# Designing a minibinder for the RecR Toprim domain

The target is the Toprim domain of recombination protein RecR from Leuconostoc citreum.

Target sequence: STVFVVENSRDVMAMENTRDYYGLYHVLNGVISPSAGTGPEDINLPSLIRRLSDHQEINEVIVGTNANAEGEATAMYLARLLKPAGIKVTRLAHGLA

Starting binder: SSSSSSSVMSLEKILEILRKEMPGSESDELYNAVKKAGSELDKITAAIRFLENAGEKISPLLKRIAINALKMLRRKAEQQ

All structures and binding effects described here are computed, and none has been measured.

## 1. E21Y and R64I

Problem: Binder Glu21 rests against target Arg50, near the like-charged Asp54, while binder Arg64 hydrogen-bonds to the backbone of target Ala85. What do E21Y and R64I do?

Solution: The mutant is predicted to bind far worse, so the start remains the working design. Tyr21 hydrogen-bonds to the Arg50 backbone, and Ile64 touches Ala85 without a hydrogen bond. These modest changes do not explain so large a drop.

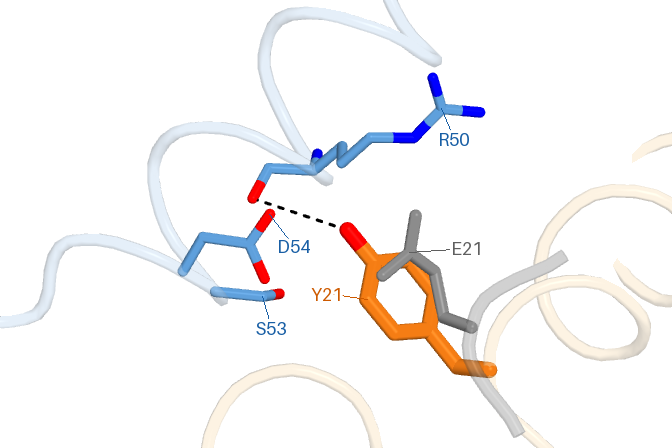
E21Y beside target Arg50, Ser53 and Asp54, with the old side chain gray, the new one orange and the target blue. Dashes in these pictures mark polar contacts in a single prediction; a bond that most other predictions lack is treated as absent in the text.

## 2. N68M and M72R

Problem: In binder helix 4, Asn68 hydrogen-bonds to the backbone of target Leu81, and Met72 lies against target Tyr77, Arg80 and Leu81. How do N68M and M72R fare?

Solution: The calculation strongly disfavors them, and both are dropped. No reliable binding arrangement emerges. Arg72 might be repelled by Arg80, but either replacement could be responsible.

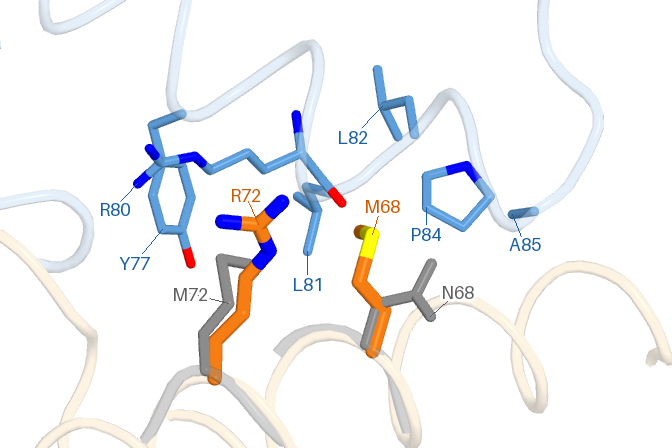
N68M and M72R overlaid on the earlier pose, near target Tyr77, Arg80 and Leu81.

## 3. S10H and R64Y

Problem: Binder Ser10 hydrogen-bonds to target Glu41 through both backbone and side chain, and binder Arg64 bonds to target Ala85. What follows from S10H and R64Y?

Solution: The mutant is expected to be a much weaker binder and is discarded. Its placement on the target is uncertain, so poor accommodation of either ring is only a guess.

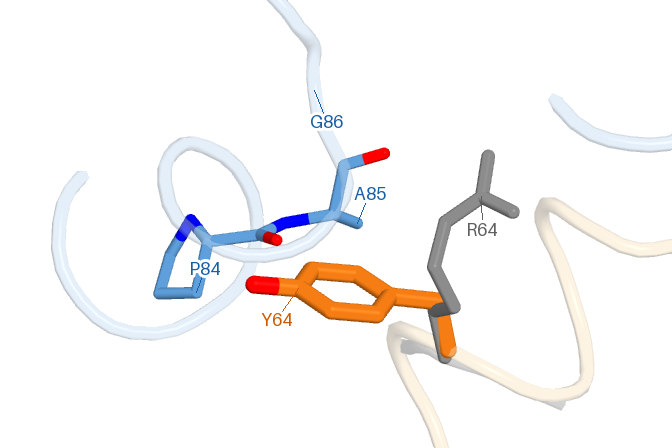
R64Y overlaid on the earlier pose, near target Pro84, Ala85 and Gly86.

## 4. S7G and L61R

Problem: Binder Ser7, in the opening loop, grazes target Pro40 and Tyr77. Binder Leu61, in helix 4, contacts target Leu52, Ala85 and Ile87. What do S7G and L61R change?

Solution: The pair is predicted to improve binding, and this mutant becomes the working design. Arg61 still contacts Leu52 and Ile87, reaches target Gln56, and hydrogen-bonds to the backbones of target Leu52 and Ile58. Gly7 stays peripheral, and binder Arg64 loses its hydrogen bond. Arginine's hydrocarbon stem and polar tip plausibly suit this hydrophobic edge lined with backbone oxygens, though Gly7 may contribute.

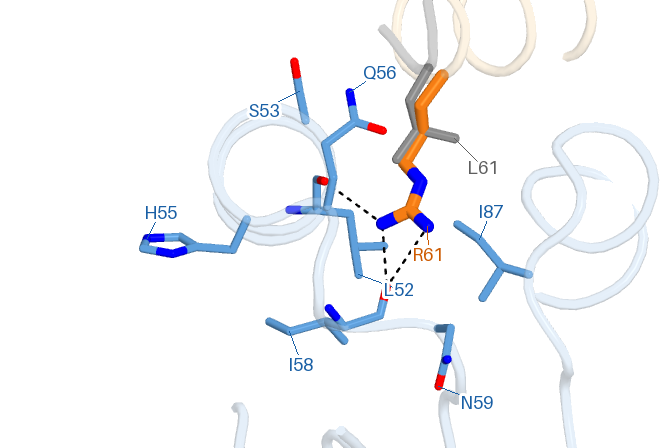
L61R among target Leu52, Gln56, Ile58 and Ile87.

## 5. K20D and E21Y

Problem: In binder helix 1, Lys20 sits near target Arg50 and Glu21 near target Asp54, each facing its own charge. How does the design respond to K20D and E21Y?

Solution: The calculation favors this mutant, which becomes the working design. Asp20 forms a salt bridge with Arg50. Tyr21 lies against target Arg50, Ser53 and Asp54, hydrogen-bonding to Asp54 and the Arg50 backbone. Trading repulsion for attraction probably helps. E21Y also appeared in mutant 1, so its accompanying replacements seem to matter.

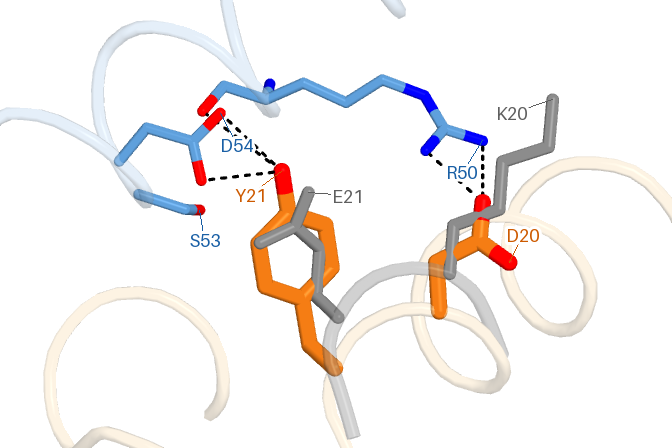
K20D and E21Y facing target Arg50, Ser53 and Asp54.

## 6. E29R and R75E

Problem: Binder Glu29 (helix 2) and Arg75 (helix 4) have no lasting target contacts. What happens when E29R and R75E reverse their charges?

Solution: Predicted binding is essentially unchanged, and neither is kept. Glu75 gains a salt bridge with target Arg80, but water may compete for such a peripheral pairing.

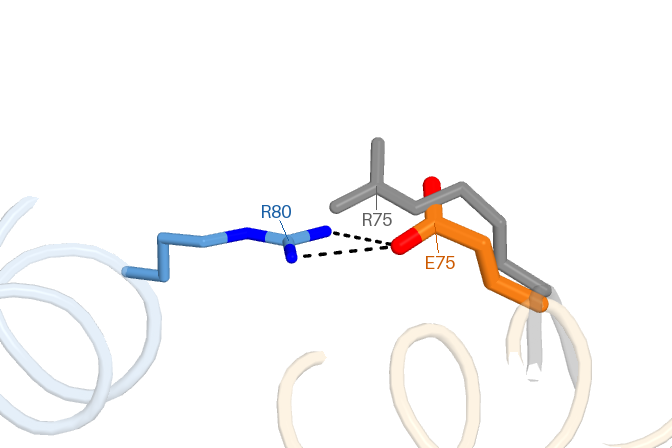
R75E near target Arg80.

## 7. S1N and E56K

Problem: Binder loop residues Ser1 and Glu56 do not engage the target. Do S1N and E56K matter?

Solution: The mutant is predicted to bind about equally well and is set aside. Neither new residue makes a steady contact, which likely explains the indifference.

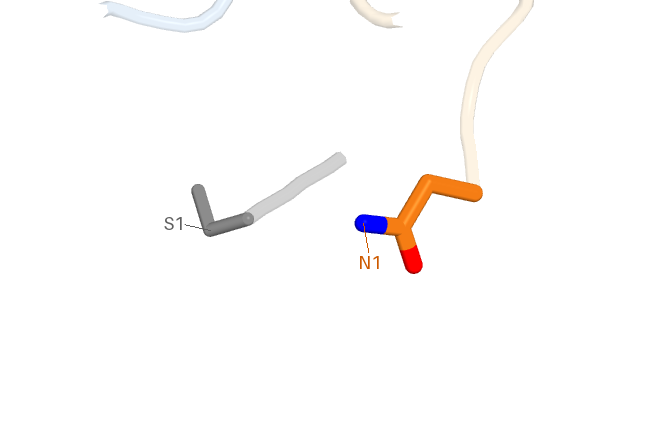
S1N, with the old binder overlaid on the new pose and no target residue nearby.

## 8. S5N and I17R

Problem: Binder Ser5 hydrogen-bonds to the backbone of target Gly37, and binder Ile17, in helix 1, nestles against target Pro46, Ile49 and Arg50. What do S5N and I17R do?

Solution: They are predicted to impair binding severely and are discarded. Asn5 loses the hydrogen bond, Arg17 retains only Pro46, and binder Met9 and Lys13 also lose contacts. A charge on this hydrophobic patch, beside Arg50, is the likelier cause.

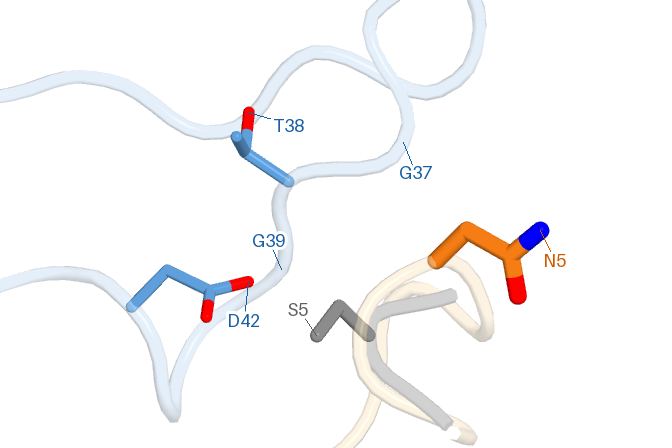
S5N near target Gly37, Thr38, Gly39 and Asp42.

## 9. S1N and N68S

Problem: Binder Ser1 has no steady partner, while Asn68 touches target Pro84 and bonds to the Leu81 backbone. How do S1N and N68S fare?

Solution: The calculation shows no real preference, so the working design stands. Ser68 merely touches Leu81, and binder Ile65 picks up target Ala85. The lost hydrogen bond appears dispensable.

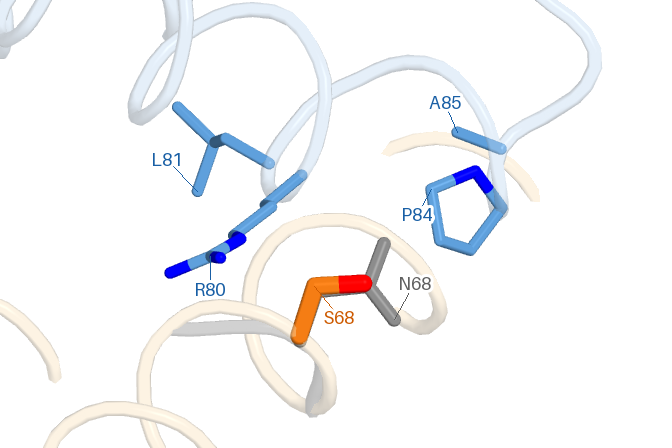
N68S beside target Leu81 and Pro84.

## 10. S6G and R75E

Problem: Neither binder Ser6 nor Arg75 holds onto the target. What comes of S6G with R75E?

Solution: Expected binding stays level, and neither is adopted. Gly6 finds no partner, and Glu75 again pairs with target Arg80 without evident benefit.

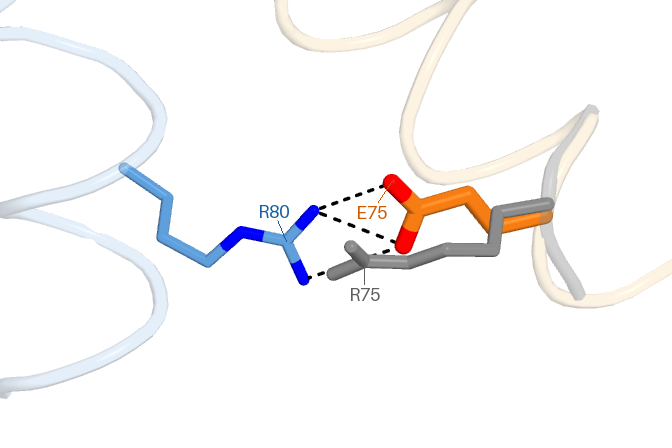
R75E opposite target Arg80.

## 11. N68S and M72L

Problem: Binder Asn68 and Met72 together cover target Tyr77, Arg80, Leu81 and Pro84. What is the effect of N68S and M72L?

Solution: Predicted binding barely moves, leaving the working design in place. Ser68 keeps touching Leu81, Leu72 keeps Tyr77 and Arg80, and binder Val8 also reaches Tyr77. Another hydrophobic side chain seems adequate at position 72.

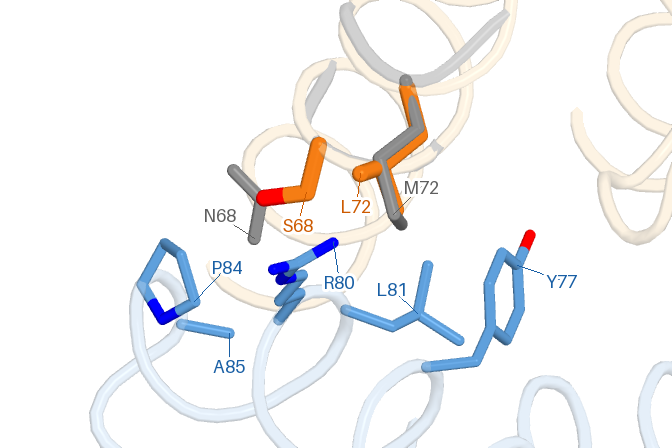
N68S and M72L along target Tyr77, Arg80, Leu81 and Pro84.

## 12. S1N and A54K

Problem: Binder Ser1 and Ala54, the latter in helix 3, lack stable target contacts. What do S1N and A54K bring?

Solution: The mutant is expected to be a comparable binder and is not retained. Both positions remain unengaged, presumably leaving the interface undisturbed.

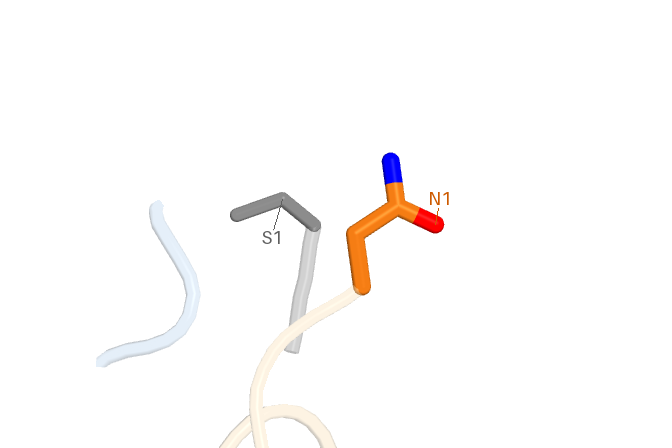
S1N, with no target residue close enough to draw.

## 13. R61K and N68S

Problem: Binder Arg61 now hydrogen-bonds to the backbones of target Leu52, Gln56 and Ile58, and binder Asn68 to that of Leu81. What follows from R61K and N68S?

Solution: The calculation rates the mutant about even, and the working design stays. The bonds to Gln56 and Leu81 disappear, but Lys61 preserves the others and still touches target Ile87. A long, positively charged side chain seems to be the useful feature.

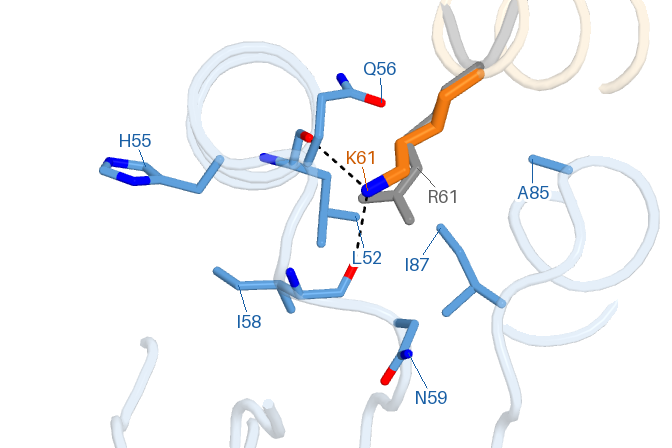
R61K among target Leu52, Gln56, Ile58 and Ile87.

## 14. S59H and L62Y

Problem: Binder Ser59, in a loop, brushes target Gln56, and binder Leu62, in helix 4, brushes target Ile49 and Ser53. How do S59H and L62Y fare?

Solution: The mutant is predicted to bind worse and is dropped. His59 hydrogen-bonds to Gln56 and the Ser53 backbone, and Tyr62 meets Ile49. However, binder Ile17 loses Ile49 and Met9 loses target Pro46, suggesting that the added bulk displaces more useful packing.

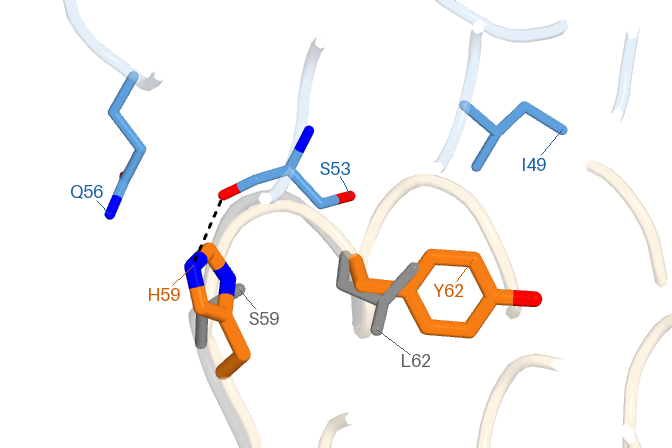
S59H and L62Y near target Ile49, Ser53 and Gln56.

## 15. K13A and I65F

Problem: Binder Lys13, in helix 1, touches target Glu41 and Pro46. Binder Ile65, in helix 4, contacts target Ile49, Leu81 and Leu82. What do K13A and I65F do?

Solution: Predicted binding is much the same, so neither is kept. Phe65 additionally reaches target Leu52, Ala85 and Ile87, while Ala13 loses Pro46 and binder Arg61 no longer packs against Leu52. Gains and losses may cancel.

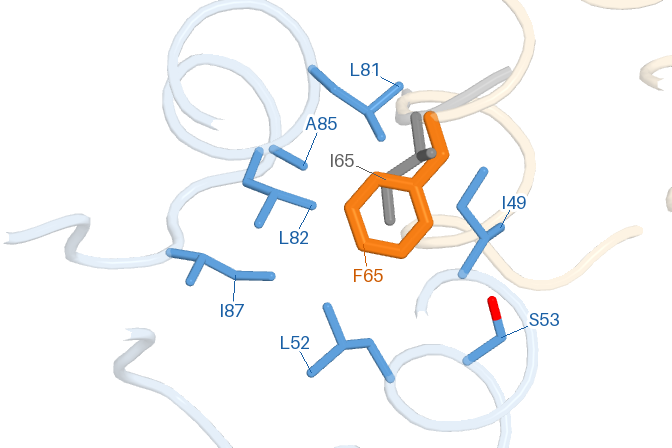
I65F among target Ile49, Leu52, Leu81, Leu82, Ala85 and Ile87.

## 16. R64I and N68V

Problem: Binder Arg64 now simply rests on target Ala85, and binder Asn68 bonds to the target Leu81 backbone. What results from R64I and N68V?

Solution: The calculation is indifferent, and the working design remains. Ile64 touches target Pro84 and Ala85, and Val68 touches Leu81 and Pro84. Nonpolar contact apparently suffices here, so R64I is not always harmful.

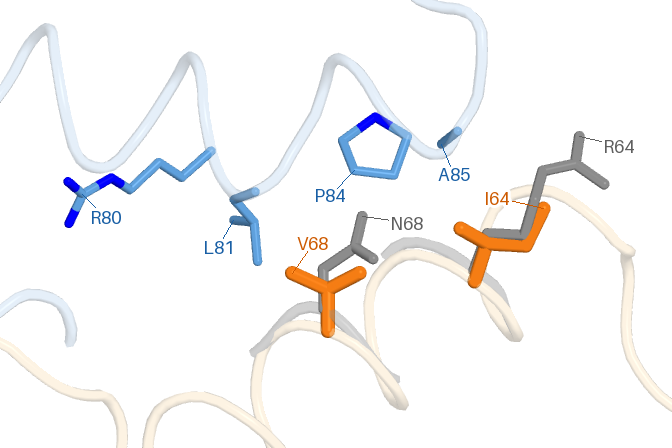
R64I and N68V beside target Leu81, Pro84 and Ala85.

## 17. E16D and R64A

Problem: Binder Glu16, in helix 1, skims target Arg50, and binder Arg64 leans on target Ala85. How do E16D and R64A compare?

Solution: The mutant is expected to bind similarly and is passed over. Ala64 still touches Ala85. Asp16 forms a salt bridge with Arg50, perhaps redundant because binder Asp20 already supplies one.

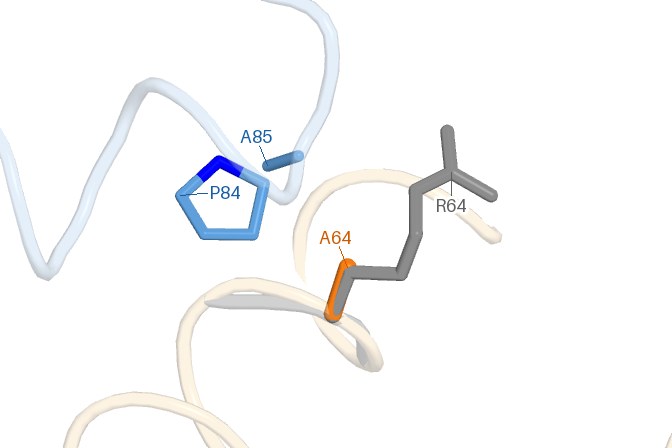
R64A beside target Pro84 and Ala85.

## 18. S5N and R75E

Problem: Binder Ser5 bonds to the target Gly37 backbone, while binder Arg75 is unpaired. What happens with S5N and R75E?

Solution: No clear change in binding is predicted, and neither is carried forward. Asn5 loses the hydrogen bond, and Glu75 pairs with target Arg80. This tolerance of S5N points to I17R as the main liability in mutant 8.

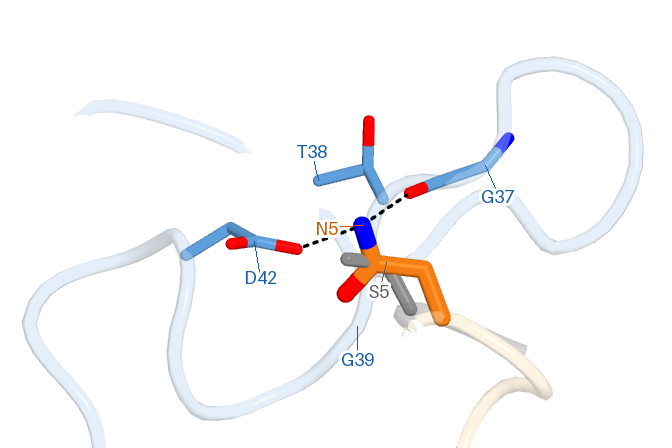
S5N alongside target Gly37, Thr38, Gly39 and Asp42.

## 19. I65F and A69F

Problem: Binder Ile65 contacts target Ile49, Leu81 and Leu82, and Ala69, a helical turn away, grazes target Tyr77 and Leu81. What do I65F and A69F do together?

Solution: The calculation heavily disfavors the pair, which is discarded. Both rings contact Ile49 and Leu81, while binder Met9 and Ile17 lose Ile49. Since I65F was tolerated in mutant 15, Phe69, alone or with Phe65, probably crowds them out.

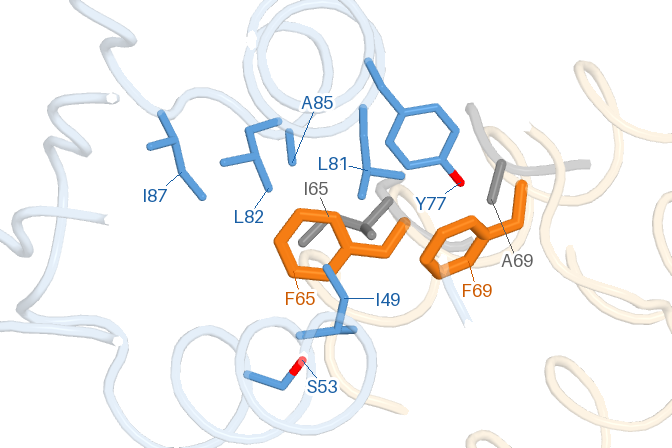
I65F and A69F against target Ile49, Tyr77, Leu81 and Leu82.

## What the predictions favor

The best design is mutant 5, carrying S7G, K20D, E21Y and L61R. It is predicted to bind better than the start, with a confidently modelled interface.

Final binder: SSSSSSGVMSLEKILEILRDYMPGSESDELYNAVKKAGSELDKITAAIRFLENAGEKISPRLKRIAINALKMLRRKAEQQ

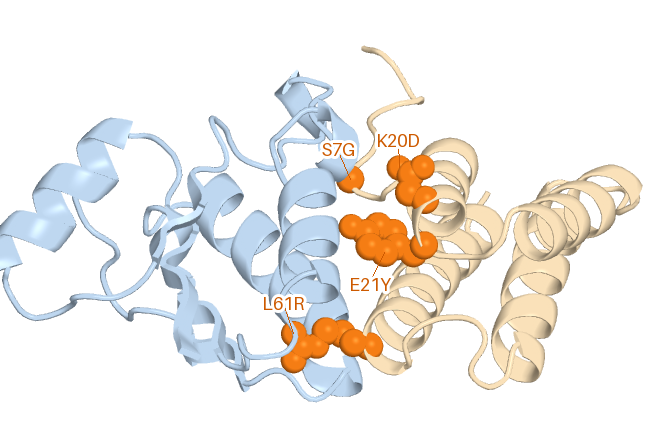
The final complex, with the target pale blue, the binder pale orange and the changed side chains as orange spheres.

The predictions favor hydrophobic side chains at binder positions 9, 17, 65 and 72, covering target Pro46, Ile49, Tyr77, Leu81 and Leu82. Around these, they favor Asp20 with Tyr21 facing target Arg50 and Asp54, and arginine or lysine at 61 reaching the target backbone at Leu52 and Ile58. Binder Ser10, bonded to target Glu41, is prudently retained. Positions 64 and 68 accept several smaller residues, and extra peripheral salt bridges bring no clear predicted gain.

Because replacements came in pairs, individual blame is inferred. The calculations caution against a positive charge at binder position 17 or 72, and against bulky rings around 62 and 69 that may push Ile17 off target Ile49.